Fitting a helical minibinder to an ABM domain from Simonsiella muelleri

This site on an ABM domain-containing protein from Simonsiella muelleri poses a problem of mixed chemistry. Greasy helical side chains lie among charged ones, next to a loop and a strand with exposed backbone groups. A binder has to cover the nonpolar surface while finding partners for the polar atoms it takes away from water. All structures and outcomes here are computational predictions, and none comes from an experiment.

Target sequence: MIGAVSDCSVPLENQAEFEKLMSDFIRYTRRQPGCIYYDFGRVAGNSTQYIVVQKWATEADLENYLADPEFRLKVMKIIKLAKDLLAVETFNLLI

Starting binder, 91 residues: SEQERDDLLHALLQLGHQIYKLRDDTREYVDDERLARRLLAELDEALRPVKAAAERRDIATMRAVVRRAERVLRADGRIVERYIEAARARQ

This is the structural model for those sequences.
């Protein structure tokens, strides 16, 4: 099992559309083989910062998802609304 | 063009993930402390420009940073892969 985290900053004027696109992106992601958990939230006390938290059955499942052409199509719409990259950092879960 | 900017942003996204992944492999598999410290420093130095280029989104800057990050990942990746292979052979 592998955990993953990413964060980004989204300007206030883009947040409504960002959250709308994230809803579609989350539905797509949750259907991918090996996706156990995928959700996001706004950081308390920081009105423009978001954190995405993920859990995948295997590293290979995550890498296949990142390589999917549909991932690129959906994530590029989201990245255009953000100030920075949603670069995915992974970590091993303690189970 | 807009398509080239999109291609470069996507490349930066993937390279950022690949740098994080190689950092994790370096920490896990490279048991030579001095070499591991050097590799981690090189990967961190490569990661900062990737993030900065993605914020700025200037095509010339993104092209240069993509090329540099790819070179670092190839060179350091070959080193770390030898340690991964050695660790697997012990199992």
């Amino acid at each position: 099992m592998i955990g993953a985290v990413s964060d980004c900053s989204v300007p206030l004027e883009n947040q409504a559309e960002f959250e709308k696109l994230m809803s579609d992106f989350i539905r797509y992601t949750r259907r991918q083989p090996g996706c156990i958990y995928y959700d996001f939230g706004r950081v308390a006390g920081n009105s423009t910062q978001y954190i995405v938290v993920q859990k995948w059955a295997t590293e290979a499942d995550l890498e296949n998802y990142l390589a999917d052409p549909e991932f690129r199509l959906k994530v590029m719409k989201i990245i255009k609304l953000a100030k920075d990259l949603l670069a995915v950092e992974t970590f091993n879960l303690l189970i | 063009s807009e398509q080239e900017r999109d291609d470069l942003l996507h490349a930066l996204l993937q390279l950022g993930h690949q740098i994080y992944k190689l950092r994790d492999d370096t920490r896990e598999y490279v048991d030579d402390e001095r070499l591991a410290r050097r590799l981690l420093a090189e990967l961190d130095e490569a990661l900062r420009p990737v993030k900065a280029a993605a914020e700025r989104r200037d095509i010339a800057t993104m092209r240069a940073v993509v090329r540099r990050a790819e070179r670092v990942l190839r060179a350091d990746g070959r080193i770390v892969e030898r340690y991964i292979e050695a660790a697997r052979a012990r199992q």

The binder's first helix makes most of the contacts. Its L9, H10 and L13 cover the target's F71, R72, V75, M76 and I79, while H17, Y20 and D24 follow the target from A87 to T90. Binder D6, D7 and K21 form salt bridges, and the end of the second helix and the loop after it meet the target between I79 and L85. Each mutant is made from, and compared with, the best design so far, called the parent.

1. E28K/A54L scores below the parent. Binder E28, on the first helix, only grazes target N92, and lysine finds no steady partner. On the second helix, A54 rests against target L85, yet the larger leucine hardly reaches it. Binder L13 also loses L85, and H10 loses target M76. The extra bulk may shift the binder instead of filling a gap, though the charge reversal could contribute.

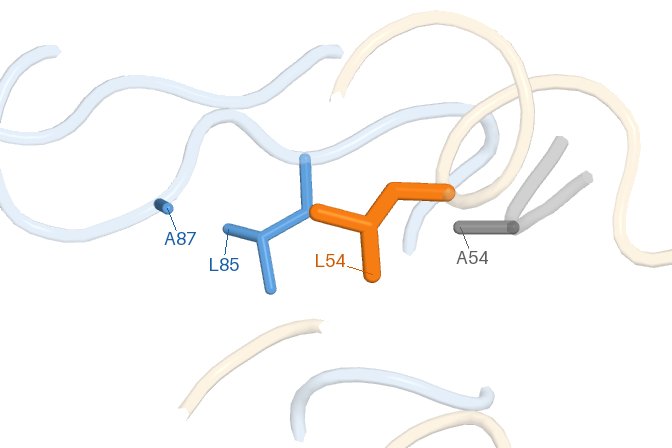
A54L beside target L85 and A87, with the old side chain in gray, the new one in orange and target residues in blue. Throughout, dashed lines are the polar contacts of just the one model drawn; the text goes by what most predictions agree on, which may be fewer bonds.

2. Q14M/Y20R ranks level with the parent, which is kept. Both substitutions, on the first helix, trade one kind of contact for another. Methionine replaces a hydrogen bond to the backbone of target L66 with packing on that residue. Arginine gives up the tyrosine's spread over target A87, V88 and E89 for a salt bridge to E89. Binder K51 gains a salt bridge to target D84, while H17 and D24 lose hydrogen bonds to the target. Gains and losses seem to cancel.

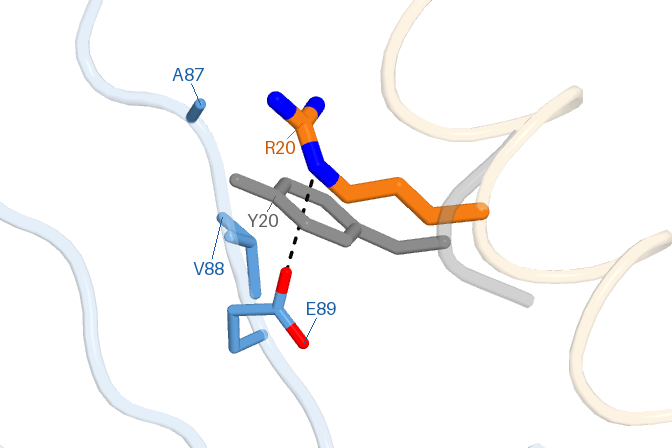
Y20R with target A87, V88 and E89.

3. With Y20I/A54Y, the modelled interface deteriorates sharply. Isoleucine keeps target A87 and E89 but misses V88, and binder H17 loses its hydrogen bond to the V88 backbone. Tyrosine at 54 adds contacts, packing on target I79, D84 and L85 and bonding to the I79 backbone. More contact is therefore no guarantee of a better design. The ring may crowd the target loop, or the loss around V88 may outweigh it.

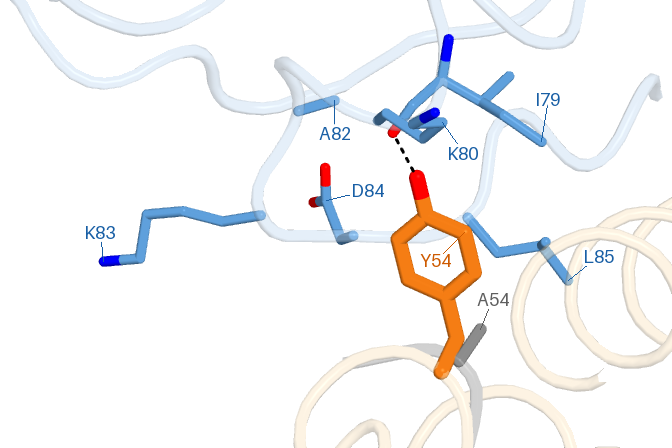
A54Y with target I79 and the stretch from A82 to L85.

4. K21R/A54G ranks higher and becomes the parent. Arginine, on the first helix, keeps the lysine's salt bridges to target E59 and E63 and adds packing on E59 and T90. Its broad, flat charged group is well suited to neighbouring carboxylates. Glycine only brushes target K83 and L85, and removing the methyl group may let the second helix settle more easily. The gain belongs to the pair, since neither substitution appears alone.

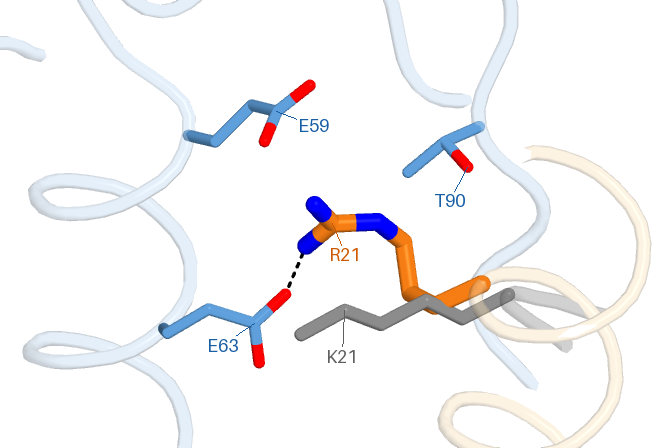
K21R with target E59, E63 and T90.

5. L12Y/R57K scores far below the new parent. No reliable binding pose emerges, so only the old contacts offer clues. Binder L12 packs on target L85, where a tyrosine may be too large. Binder R57 reaches from its loop to hydrogen-bond with the backbones of target I79, A82 and D84. Lysine preserves the charge, but its single amino group is less able to span several carbonyls.

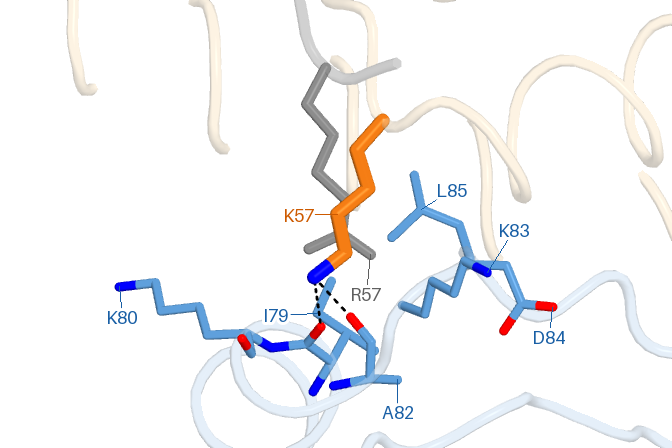
R57K with target I79, A82, D84 and their neighbours.

6. L13E/R21Y is predicted to be very harmful, and the model again cannot place the binder with confidence. In the parent, L13 sits against target F71, V75 and I79. Glutamate would bring a charge into this greasy patch, while tyrosine at 21 would remove the salt bridges to target E59 and E63. Either mismatch could explain the result.

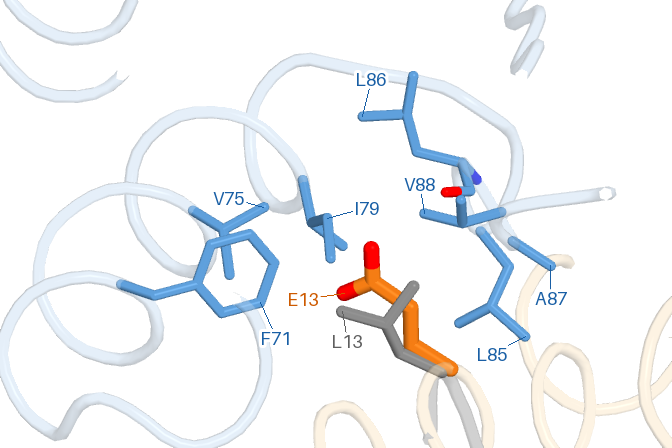
L13E, laid onto the parent's pose, with target F71, V75, I79 and L85 to V88.

7. H10N/G54M ranks much lower than the parent. Asparagine still touches target R72 and M76, as histidine does, but is smaller and has no ring. Methionine restores packing on target L85. Although binder E28 and R57 pick up contacts, D6 slips off target M76 and H17 loses both its packing and its hydrogen bond at V88. Every enlargement of position 54 so far accompanies a setback, which suggests limited room there.

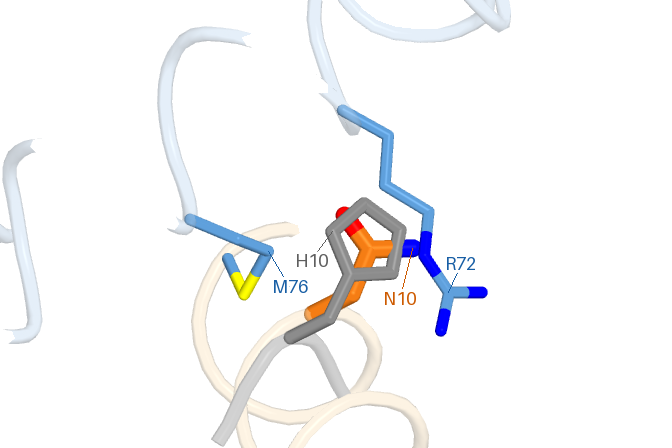
H10N with target R72 and M76.

8. Q3V/L13W scores below the parent. Near the start of the first helix, Q3 has only a glancing contact with target R72, and valine has no steady one. Tryptophan keeps target F71 and I79, loses V75, reaches L66 and A87, and bonds to the L86 backbone. Meanwhile binder D6, Q14 and R21 each lose a contact. The large ring plausibly makes room for itself at the expense of the rest of the helix.

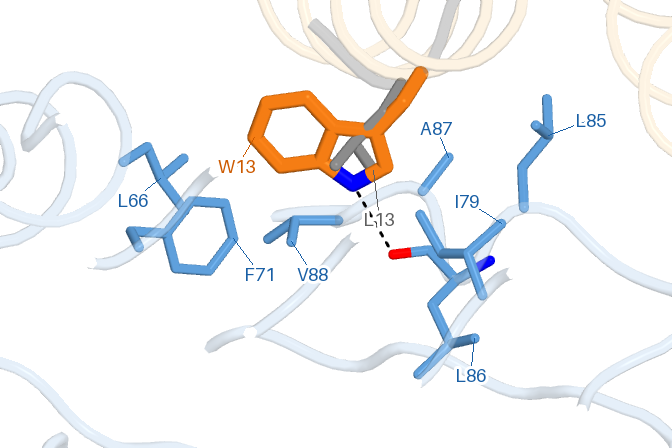
L13W with target L66, F71, I79, L86 and A87.

9. The modelled interface deteriorates severely with L9K/R23A, leaving no dependable pose. In the parent's first helix, L9 packs on target M76 and R23 forms a salt bridge with target E89. The mutant puts a charge beside methionine and takes one away from beside glutamate, so both substitutions probably work against the local chemistry.

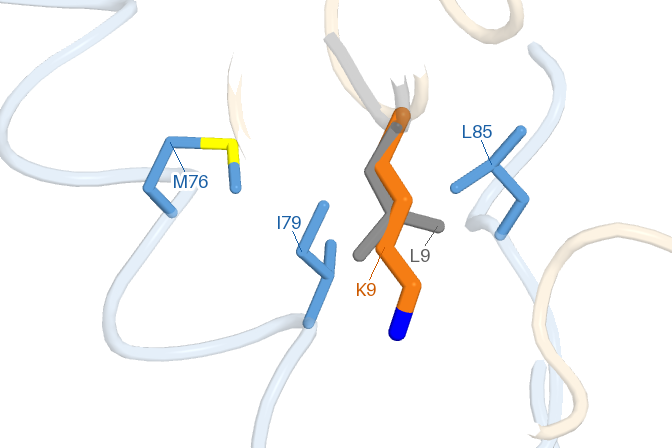
L9K with target M76, I79 and L85.

10. H10F/D24N scores above the parent and replaces it, carrying K21R/A54G along. Phenylalanine keeps the histidine's contacts with target R72 and M76 and extends to F71 and V75, as suits a nonpolar ring on a largely greasy surface. Asparagine keeps the hydrogen bond to target T90 and adds one to its backbone. Unlike aspartate, an amide can donate as well as accept. Binder R21 shifts its packing from target T90 to E63. Both substitutions look useful, but their shares cannot be separated.

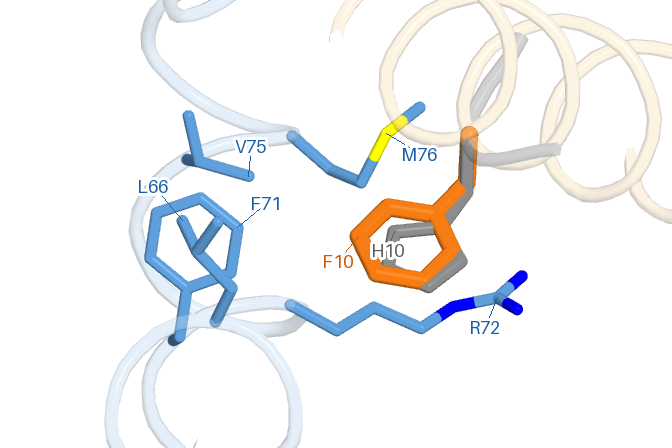
H10F with target F71, R72, V75 and M76.

11. E55D/R57L is predicted to be strongly harmful. Binder E55, on the second helix, packs on target D84 despite their like charges, whereas the shorter aspartate merely skims K80. Leucine cannot make the arginine's hydrogen bonds to the backbones of target I79, A82 and D84, and has no steady contact. Binder L13 moves from target I79 to L85, and A53 gains a backbone bond to L85. This rearrangement apparently cannot replace the lost grip on the loop.

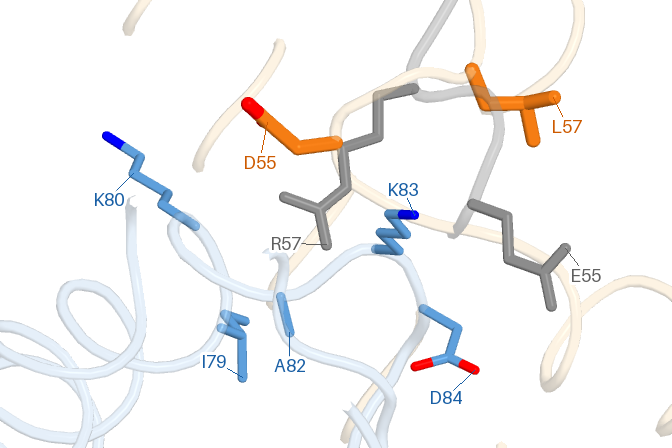
R57L and E55D with target I79, K80, A82, K83 and D84.

12. G16A/D25R is predicted to be harmless but brings no gain, so the parent stays. Both positions are on the first helix. Alanine, like glycine, makes only faint contact with target A87. Arginine forms a salt bridge to target E59 where aspartate has no steady partner. That pair may be too exposed to water to add much.

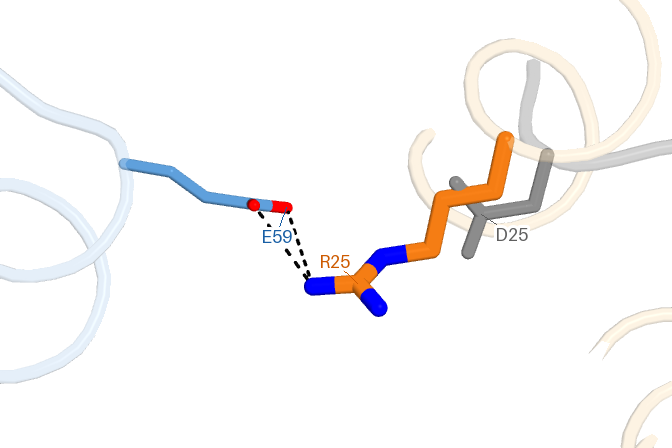
D25R with target E59.

13. Q14M/A60P scores about the same as the parent and is not carried forward. Methionine gives up the hydrogen bond to the backbone of target L66 and lies loosely by L66 and F71. Position 60, on the binder's third helix, has no steady target contact as either residue. Q14M now appears in two neutral mutants, suggesting that the glutamine's bond is dispensable.

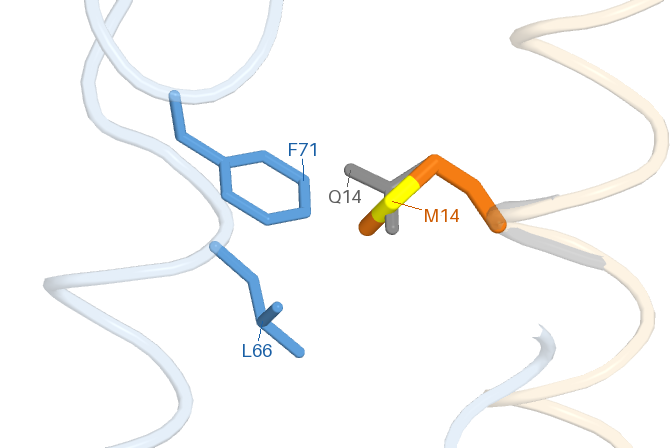
Q14M with target L66 and F71.

14. D6M/E55D ranks far lower than the parent. Binder D6, early in the first helix, packs on target M76 and forms a salt bridge with K80. Methionine touches both but cannot pair with the charge. Aspartate at 55 again loses firm packing on target D84, only grazing it and K83. The lost salt bridge, the shorter side chain or both may be responsible.

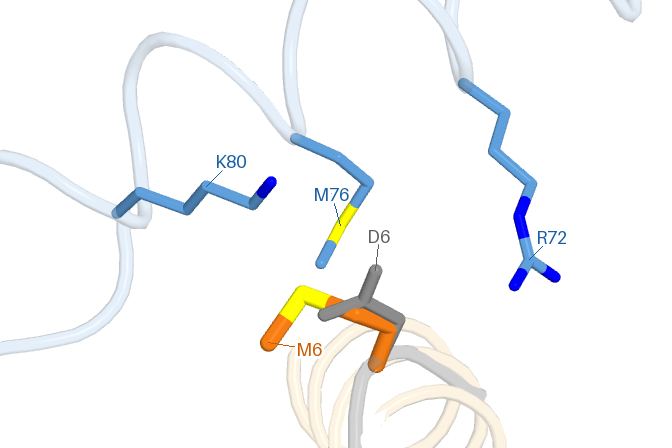
D6M with target R72, M76 and K80.

15. D7P/N24P scores far below the parent. Proline at 7 gives up the salt bridge to target R72, and proline at 24 loses both hydrogen bonds to T90. Between them, binder H17 lets go of target E63 and picks up A87. Proline lacks the backbone NH that a helix relies on, so these substitutions probably distort the main binding helix as well as removing polar contacts.

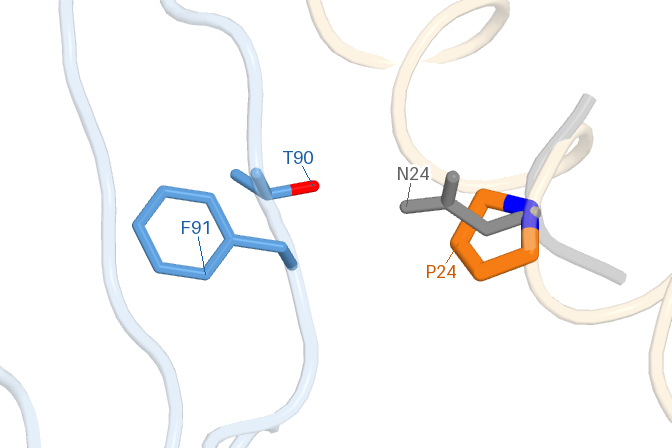
N24P with target T90 and F91.

16. With D6E/E55G, the modelled interface deteriorates greatly. Glutamate keeps the salt bridge to target K80 and the packing on M76, and adds packing on K80, so its own contacts do not explain the drop. Glycine removes the like-charge pairing with target D84, but also the packing on it. Binder L13 loses target I79, and H17 and R57 lose hydrogen bonds to the backbones of V88 and I79. E55 may support the pose despite its charge, although the longer side chain at 6 could also displace the helix.

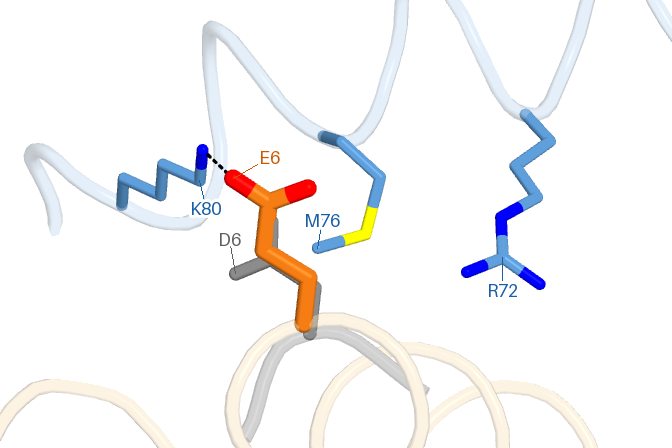
D6E with target R72, M76 and K80.

17. D7Y/F10L is predicted to be very harmful. Tyrosine loses the salt bridge to target R72 and finds no steady substitute. Leucine retains target R72 and M76 but falls short of F71 and V75. Binder L13 loses target I79, and the hold of H17 on E63 and V88 loosens. Nonpolar character alone may not suffice at position 10, though the missing salt bridge clouds that reading.

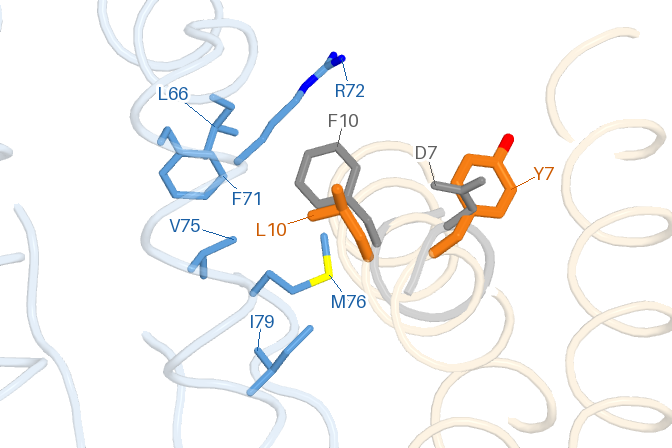
F10L and D7Y with target F71, R72, V75 and M76.

The best design overall is mutant 10, which carries H10F/K21R/D24N/A54G. It ranks higher than the starting binder, and its interface is predicted with confidence.

Final binder: SEQERDDLLFALLQLGHQIYRLRNDTREYVDDERLARRLLAELDEALRPVKAAGERRDIATMRAVVRRAERVLRADGRIVERYIEAARARQ

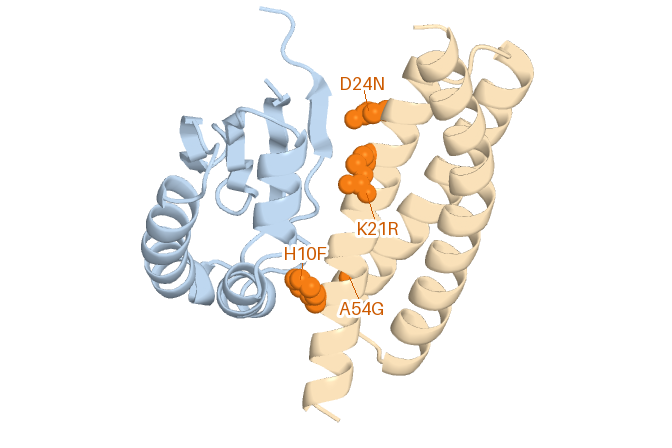
The whole final complex, with the target in pale blue, the binder in pale orange and the side chains that differ from the start as orange spheres.

What does this target want? Because substitutions come in pairs, preferences at single positions remain inferences. The predictions favor a nonpolar core on the binder's first helix, with phenylalanine at 10 and leucines at 9 and 13 covering target F71, V75, M76 and I79. Around it, they favor acidic residues at binder 6 and 7 for target K80 and R72, arginines at 21 and 23 for the target's E63 and E89, and an amide at 24 for T90. Binder H17, never substituted, links target E63 to the V88 backbone. At the target loop, the favored binder residues are a very small one at 54, glutamate at 55 and arginine at 57 to bond with the backbone.

Binder positions 14, 16, 25 and 60 appear to tolerate the changes tried, and position 20 seems to accept arginine for tyrosine. The predictions argue against charges in the greasy core, bulky replacements at 12, 13 or 54, shortening 55, prolines in the first helix, and giving up the salt bridges at 6 and 7 for nonpolar contact.